The binder covers a mostly helical surface of the cytoplasmic glycerophosphodiester phosphodiesterase from Acinetobacter, where leucines, isoleucines and alanines lie among acidic residues and glutamines. It is an antibody Fv, and its heavy and light chains, like the target, are each numbered sequentially as shown.

Target sequence: MTPTLSQSLKIMHDFEHIEVEVKAVETVEDAEKLTIELQKQLKDFKHTAVITSFDLKIHQALQQQKSDFKRGLLIEDDIQELAIEQALALGCCQIGWMNQLASDAILQATQAAGLNISVWTVNDIQRAQHLRELGIQGLITDFPKMMQNALGQVQ

Starting Fv: VH: EVQLQQSGAELVRPGASVKLSCTTSGFSITNFILHWVKQRPEQGLEWIGRLFTKSGAIKYDPKFQGKATITVDTSSNTAYLHLSSLTSEDTAVYYCDGFQKNGPTDYWGPGTSVTVSS VL: DIVMTQSPSSLTVTTGEKVTMTCKSSQSFSKSSGRSSVMTWYQQKPGQSPKLLIYWGIFRASGVPDRFTGSGSGTDFTLSISGVQAEDLAVYYCQNSYSPPRTFGAGTKLELK

Predicted complex (target, then binder):
């Protein structure tokens, strides 16, 4: 199965969802085939699944297919505000920022654009608390139990 | 039908200022990410800056800092480009380019010709 | 600033020929994953505003014929037109969409014989 499920911890609004990460494909045609099949397999999870990918071809295919799944653009390159433009143009509701790229300035610009935010991979409790103070909706961590305990017990 | 309309040609003297407009029809201006682009004869295209129309957030090419000011009035569906302290190097056609949110294409205005002449 | 160098500056071809033009960036757009390109191509016909042709490296804008193809990675990017038509007479510009400022190349003028 090409899609990869991941668990996301939502800090600010405390709801669970299933993030389905779709790996990059070689061609636009591959993206079109994969996304058609993915939507069929996820039809029972439309209200809880967020489809994420680094690959713009996956997002474009879902947009052209008029998918009503929520989508997140994952960012691992320092393209700054271009990521926000890409997410908006692709109809994404979320950006998943790599932690090393997630400056306060870019996170605030992302929020101002009306996009939800996940930050990955956050394993430092003080960093996670700072992100919560900024109002960040999601946090991806290698230590979800530890992070839930630390954030739930600290304001 | 989606269109971007731009204000008419300007003939101005050196040292003056000019304010160019770009108005959307068919959709709200907040459906676009707006870019301003300068084109001089024989010089090609120069990106001036980009505006997130809902938040008002702006990024400029450093070469246009202090020269260009981009603003938006969402209630009138109009964005503006203000050019100050005009010189002959500012003689150009100025385009607004609306990159549509939630879509794979853009819409260019027809351009506004600015001529700076003593 | 990222400098975009287009070549050739002009081309003269006959209808039906394949055309290839290039754009080189002064800075690599390589990604560790290789998952996206951020090069944009515009077409500007005489007396008209520019028109988006290819965005983010490979995606054709709405209404752009299949004969237009964007490709490339790193510093080297190509726009190809398979089977040039009379209506393709224009100047073609590449643009760095990777980071501000979003600099343009100087353009490649396509002429038909």
């Amino acid at each position: 199965m090409t899609p990869t499920l991941s668990q996301s911890l939502k800090i600010m609004h405390d709801f669970e969802h299933i993030e389905v990460e779709v790996k990059a494909v070689e061609t636009v045609e591959d993206a079109e085939k994969l996304t058609i099949e993915l939507q069929k397999q996820l039809k029972d999870f439309k209200h809880t699944a967020v489809i994420t990918s680094f690959d713009l071809k996956i997002h474009q295919a879902l947009q052209q297919q008029k998918s009503d799944f929520k989508r997140g653009l994952l960012i691992e390159d320092d393209i700054q505000e271009l990521a926000i433009e890409q997410a908006l143009a692709l109809g994404c509701c979320q950006i998943g920022w790599m932690n090393q790229l997630a400056s306060d300035a870019i996170l605030q610009a992302t929020q101002a654009a009306g996009l939800n935010i996940s930050v990955w991979t956050v394993n430092d409790i003080q960093r996670a608390q700072h992100l919560r103070e900024l109002g960040i909706q999601g946090l991806i961590t290698d230590f979800p139990k530890m992070m839930q305990n630390a954030l739930g017990q600290v304001q | 039908e989606v269109q971007l309309q731009q204000s008419g040609a300007e003939l101005v003297r050196p040292g003056a200022s000019v304010k160019l407009s770009c108005t959307t029809s068919g959709f709200s201006i907040t459906n676009f990410i707006l870019h301003w682009v300068k084109q001089r004869p024989e010089q090609g295209l120069e990106w001036i800056g980009r505006l997130f129309t809902k938040s008002g957030a702006i990024k400029y090419d450093p070469k246009f800092q202090g020269k260009a000011t981009i603003t938006v009035d969402t209630s009138s569906n109009t964005a503006y480009l203000h050019l100050s302290s005009l010189t002959s190097e500012d003689t150009a056609v100025y385009y607004c380019d609306g990159f549509q949110k939630n879509g794979p294409t853009d819409y260019w205005g027809p351009g506004t010709s600015v001529t700076v002449s003593s | 600033d990222i400098v975009m160098t287009q070549s050739p500056s002009s081309l003269t071809v006959t209808t039906g020929e394949k055309v290839t033009m290039t754009c080189k960036s002064s800075q690599s757009f390589s990604k560790s994953s290789g998952r996206s390109s951020v090069m944009t191509w515009y077409q500007q016909k005489p007396g008209q505003s520019p028109k988006l042709l290819i965005y983010w490296g490979i995606f054709r804008a709405s209404g752009v014929p299949d004969r237009f193809t964007g490709s490339g990675s790193g510093t080297d990017f190509t726009l190809s037109i398979s089977g040039v038509q009379a209506e393709d007479l224009a100047v073609y510009y590449c643009q760095n969409s990777y980071s501000p400022p979003r600099t343009f190349g100087a353009g490649t003028k396509l002429e038909l014989k």

All structures and binding effects described here, however plausible, are computed predictions and have not been measured. Each mutant is made from, and compared with, the incumbent, meaning the best design so far.

## Light-chain S33G and S36T

Both serines lie in CDR-L1. Light-chain S33 hydrogen bonds to target E76, while light-chain S36 has no persistent partner on the target. Once S33G and S36T are introduced, the Fv is predicted to bind neither more tightly nor more weakly, and the starting design remains the incumbent. Neither new residue keeps in contact with the target, which suggests that the bond to E76 is dispensable.

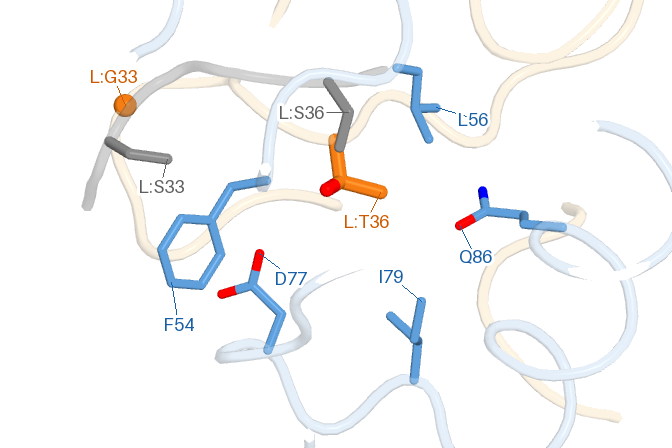
Light-chain S33G and S36T near target F54, L56, D77, I79 and Q86, with the old binder overlaid on the new pose (old side chains gray, new orange, target residues blue). The close-ups each come from a single predicted structure, whose polar contacts are dashed; the text goes by what most predictions agree on, which may be fewer bonds.

## Light-chain R102W

Light-chain R102, in CDR-L3, forms a salt bridge with target E85. The R102W mutant's modelled grip on the target is looser than before, and it is set aside. Its pose is too uncertain for contacts to be assigned, but tryptophan cannot supply a positive charge, so loss of the ion pair is a likely cause.

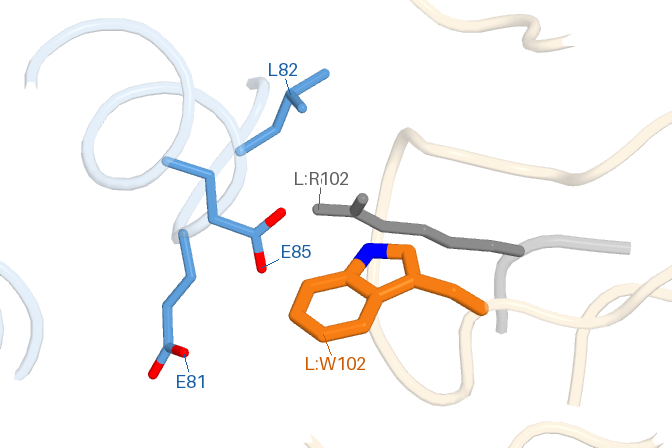
Light-chain R102W beside target E81, L82 and E85.

## Light-chain S37G and F59L

Light-chain S37, in CDR-L1, makes no lasting contact, whereas light-chain F59, in CDR-L2, rests against target L56, K57 and Q60. Introduced together, S37G and F59L are a predicted improvement for binding, and the mutant becomes the incumbent.

The leucine keeps the same partners, and the glycine backbone hydrogen bonds to target Q86. Elsewhere, light-chain W56 gains packing against target L82 and E85, and heavy-chain N102 against target G91. Smaller residues may let the Fv settle closer, although neither mutation can be credited alone.

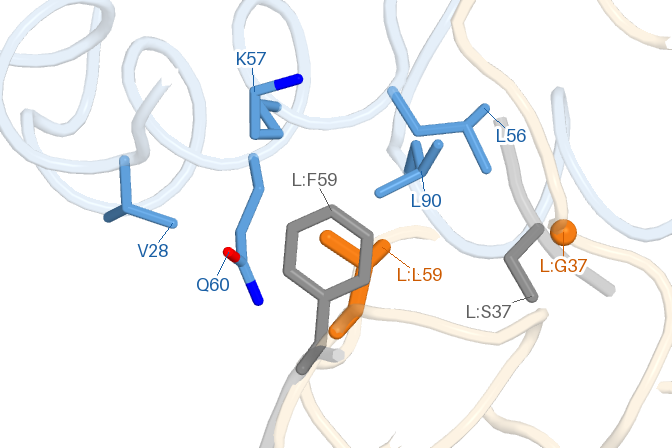
Light-chain F59L and S37G, with target V28, L56, K57, Q60 and L90.

## Heavy-chain I33K

Heavy-chain I33, in CDR-H1, lies against target E85 and L88. Relative to the incumbent, I33K is predicted to strongly disfavor complex formation, so the isoleucine stays. No reliable pose emerges. Although a glutamate is nearby, the position probably needs compact hydrophobic packing, which a long, charged lysine supplies poorly.

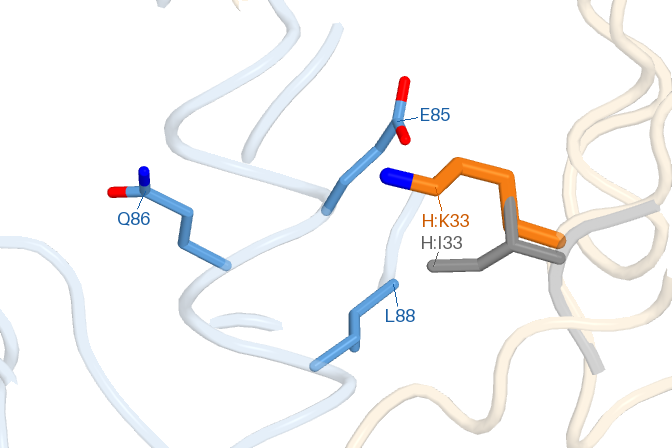
Heavy-chain I33K, overlaid on the earlier design's pose, with target E85, Q86 and L88.

## Light-chain R102Q

Glutamine replaces the light-chain arginine that pairs with target E85. Once R102Q is introduced, the Fv is expected to become a much weaker binder, and the mutation is dropped. The glutamine only grazes E85. Heavy-chain F52 also loses target L88, while light-chain S33 and W56 lose target E76 and L82, respectively. A shorter, neutral polar group apparently cannot replace the salt bridge, which may help seat other loops as well.

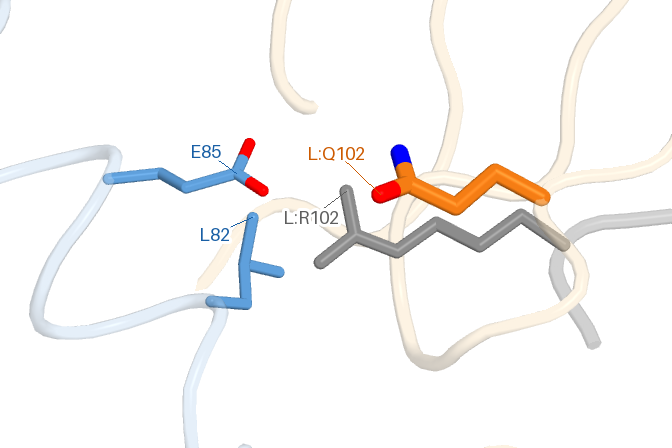
Light-chain R102Q beside target L82 and E85.

## Heavy-chain N102T

Heavy-chain N102, in CDR-H3, hydrogen bonds to target Q63, touches G91, and makes backbone-to-backbone hydrogen bonds with target L88 and A89. The N102T mutant's predicted grip is far looser than before, and the incumbent stands. The mutant cannot be placed with confidence. Threonine branches next to the main chain and may disturb the loop shape that the backbone bonds require.

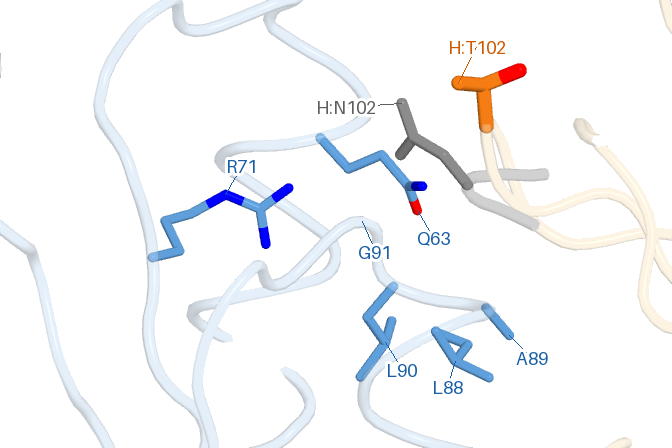
Heavy-chain N102T among target Q63, R71, L88, A89, L90 and G91.

## Heavy-chain N102G

This mutation removes the same asparagine's side chain from its place beside target Q63 and G91. Introduced into this Fv, N102G is a computed improvement for binding and is carried forward.

The glycine retains the backbone bonds to target L88 and A89, while neighboring heavy-chain G103 trades its backbone bond with target A89 for one with Q63. The main chain thus appears to be what matters here, and glycine may let it fit with less strain.

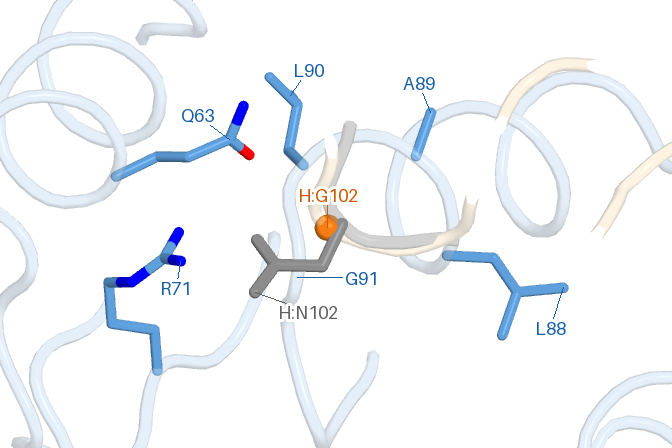
Heavy-chain N102G among target Q63, R71, L88, A89, L90 and G91.

## Heavy-chain S55N

Heavy-chain S55, in CDR-H2, sits against target A112. Relative to the incumbent, S55N seems in the model to disfavor complex formation, and it is not kept. Asparagine still meets A112, but heavy-chain F52 loses its packing against target L88. The larger side chain may nudge the loop out of position.

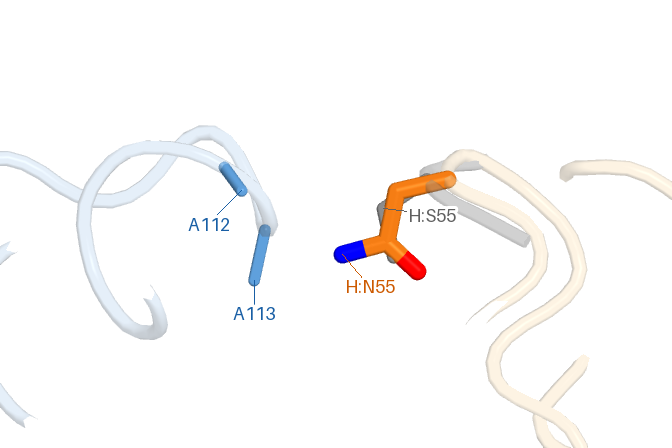
Heavy-chain S55N beside target A112 and A113.

## Light-chain S36L and R60S

In the incumbent, light-chain S36 brushes target D77, I79 and Q86, and light-chain R60, in CDR-L2, hydrogen bonds through its backbone to target Q60. Once S36L and R60S are introduced, the Fv becomes a weaker predicted binder, and both are discarded.

The leucine finds no stable contact, the serine preserves the bond to Q60, and heavy-chain G103 loses its bond to target Q63. These changes do not reveal which mutation is responsible.

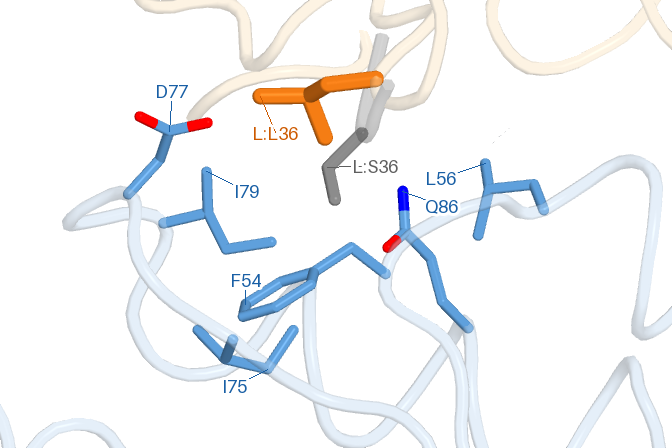
Light-chain S36L with target F54, L56, I75, D77, I79 and Q86.

## Light-chain S32A

Light-chain S32, in CDR-L1, hydrogen bonds to target D77. The S32A mutant's computed grip is no tighter or looser than before, so the incumbent is unchanged. Alanine bonds to D77 through its backbone, which may explain why the hydroxyl is not missed.

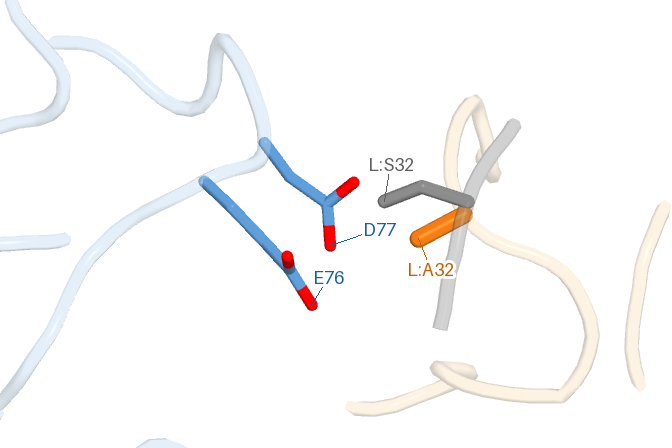
Light-chain S32A beside target E76 and D77.

## Light-chain R35S

Light-chain R35, also in CDR-L1, leans on target F54 and forms a salt bridge with target E76. Introduced into this Fv, R35S is predicted to be neutral for binding, and it is not adopted. Serine maintains neither contact. The ion pair may be exposed enough to water that it adds little net stability.

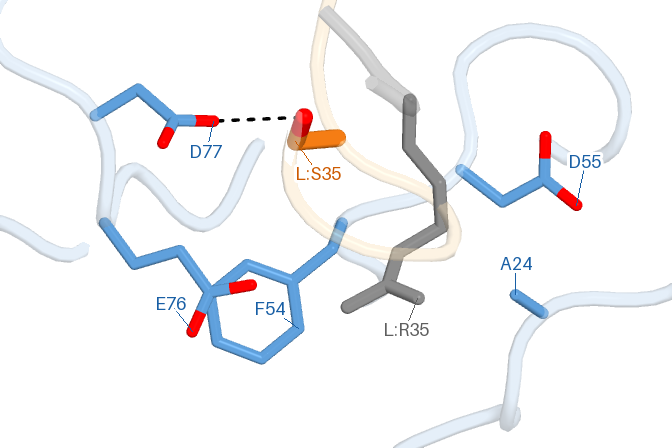
Light-chain R35S with target A24, F54, D55, E76 and D77.

## Heavy-chain G102Y

Tyrosine replaces the CDR-H3 glycine whose backbone pairs with target L88 and A89. Relative to the incumbent, G102Y is expected to greatly disfavor complex formation, and glycine is retained. The tyrosine packs against target G91 and keeps the A89 bond, but the L88 bond disappears, as does that between heavy-chain G103 and target Q63. The ring probably pries the loop away from its backbone partners.

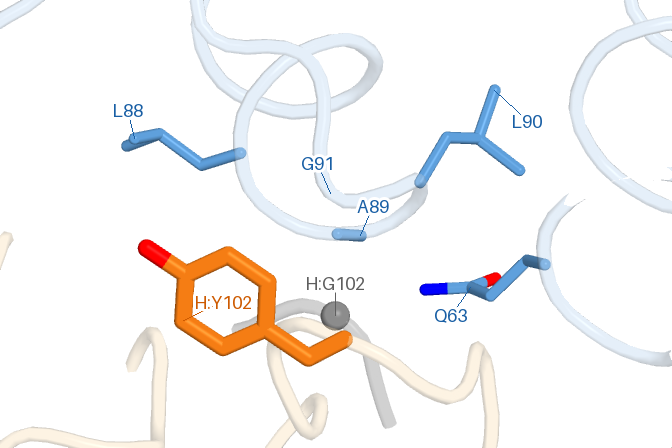
Heavy-chain G102Y among target Q63, L88, A89, L90 and G91.

## Light-chain S36H

Light-chain S36, in marginal contact with target D77, I79 and Q86, is now mutated alone. Once S36H is introduced, the modelled Fv is neither a tighter nor a weaker binder, and the serine stays. Histidine forms no persistent contact, consistent with a position that contributes little to the interface.

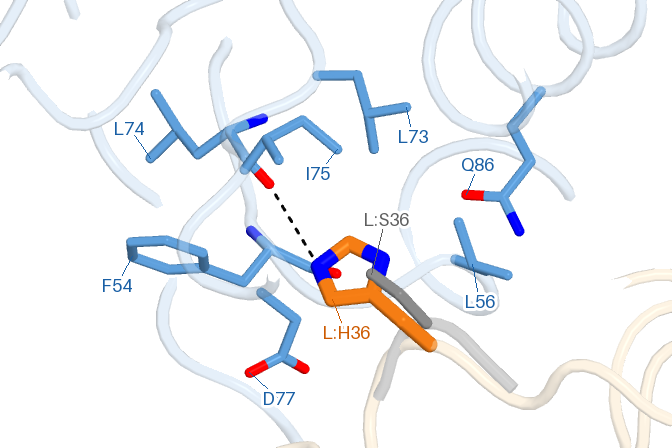
Light-chain S36H with target F54, L56, L73, L74, I75, D77 and Q86.

## Light-chain R102H

Histidine takes the place of the CDR-L3 arginine that bridges to target E85. The R102H mutant's predicted grip is much looser than before, and it is rejected. Its placement on the target is uncertain. Histidine is shorter than arginine and mostly uncharged at neutral pH, so, like tryptophan and glutamine, it presumably cannot sustain the salt bridge.

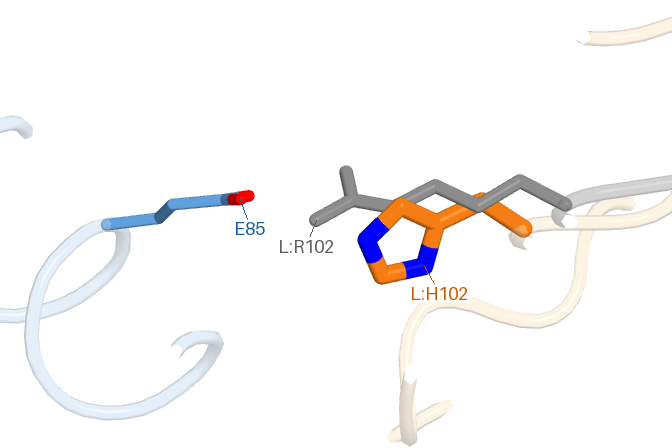
Light-chain R102H beside target E85.

## Heavy-chain K59N

Heavy-chain K59, in CDR-H2, forms a salt bridge with target E81. Introduced into this Fv, K59N is a predicted setback for binding, and the lysine remains. Asparagine scarcely reaches E81, and light-chain S32 loses its hydrogen bond to target D77. Both the length and the charge of lysine probably help it engage this glutamate.

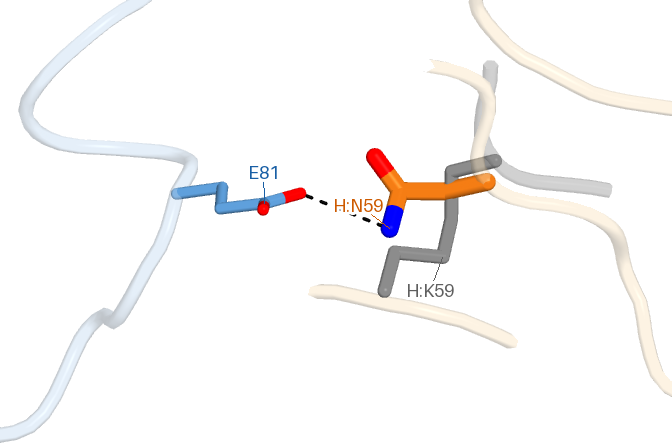
Heavy-chain K59N beside target E81.

## Light-chain P100Y

Light-chain P100, in CDR-L3, has no consistent contact with the target. Relative to the incumbent, P100Y is computed to favor complex formation, and this mutant takes its place.

The tyrosine packs against target E81 and L82 and hydrogen bonds to E85. Light-chain R102 gains contact with target L82, and heavy-chain K54 with target G114. Hydrogen bonds are lost between heavy-chain G103 and target Q63, and between light-chain Y98 and the backbone of target D78. A ring that covers unused surface, with a hydroxyl for the glutamate, plausibly outweighs those losses.

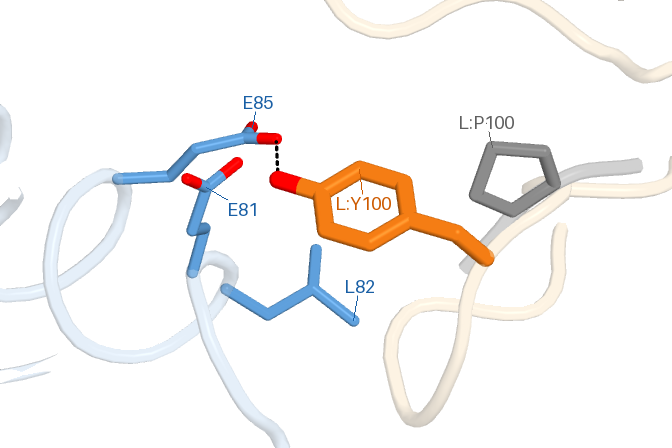
Light-chain P100Y beside target E81, L82 and E85.

## Heavy-chain S55Y and F99Y

Heavy-chain S55 touches target A112, and heavy-chain F99, in CDR-H3, rests on target A89. Once S55Y and F99Y are introduced, the Fv is predicted to bind more weakly, and neither is kept.

Heavy-chain Y55 reaches target A112 and A113, but heavy-chain Y99 only skims A89. Heavy-chain F52 and K54 also lose their packing against target E81 and G114, respectively. Added bulk may displace CDR-H2, as suspected for S55N, or the hydroxyl of Y99 may suit the alanine's surroundings poorly. The two effects cannot be separated here.

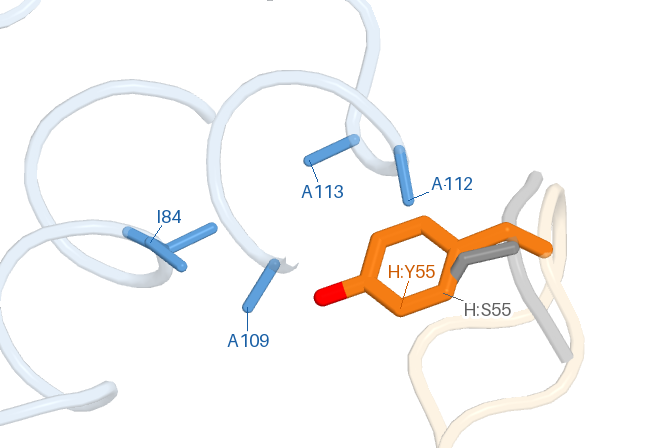
Heavy-chain S55Y with target I84, A109, A112 and A113.

## The final design and what the target favors

The best design carries light-chain S37G, F59L and P100Y with heavy-chain N102G. It is predicted to bind far better than the starting Fv, and its interface is modelled with confidence.

Final Fv: VH: EVQLQQSGAELVRPGASVKLSCTTSGFSITNFILHWVKQRPEQGLEWIGRLFTKSGAIKYDPKFQGKATITVDTSSNTAYLHLSSLTSEDTAVYYCDGFQKGGPTDYWGPGTSVTVSS VL: DIVMTQSPSSLTVTTGEKVTMTCKSSQSFSKSSGRSGVMTWYQQKPGQSPKLLIYWGILRASGVPDRFTGSGSGTDFTLSISGVQAEDLAVYYCQNSYSYPRTFGAGTKLELK

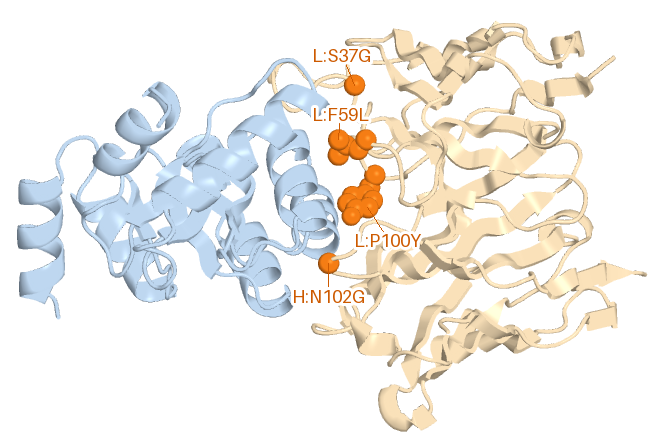
The whole final complex, with the target pale blue, the binder pale orange and the side chains that differ from the start as orange spheres.

The predictions favor long, positively charged side chains facing target E81 and E85. Light-chain R102 pairs with E85 and tolerates none of the replacements tried, heavy-chain K59 pairs with E81, and heavy-chain R50, which is untested, bridges to both. A tyrosine at light-chain position 100 adds packing and a hydrogen bond on the same patch.

Further along that helix, target L88 and A89 call for close backbone pairing, best served among the residues tried by glycine at heavy-chain position 102. Hydrophobic heavy-chain I33, F52 and F99 and light-chain W56 surround this stretch, although only I33 is tested alone. Serine is preferred at heavy-chain position 55, opposite target A112. Light-chain G37 and L59 are favored as a pair, with the leucine covering target L56, K57 and Q60.

The predictions argue against neutralizing light-chain R102 or heavy-chain K59, placing lysine at heavy-chain position 33, putting a branched or bulky residue at heavy-chain position 102, or enlarging heavy-chain S55. By contrast, the light-chain CDR-L1 side chains tested near target E76 and D77 can be trimmed with little change in predicted binding.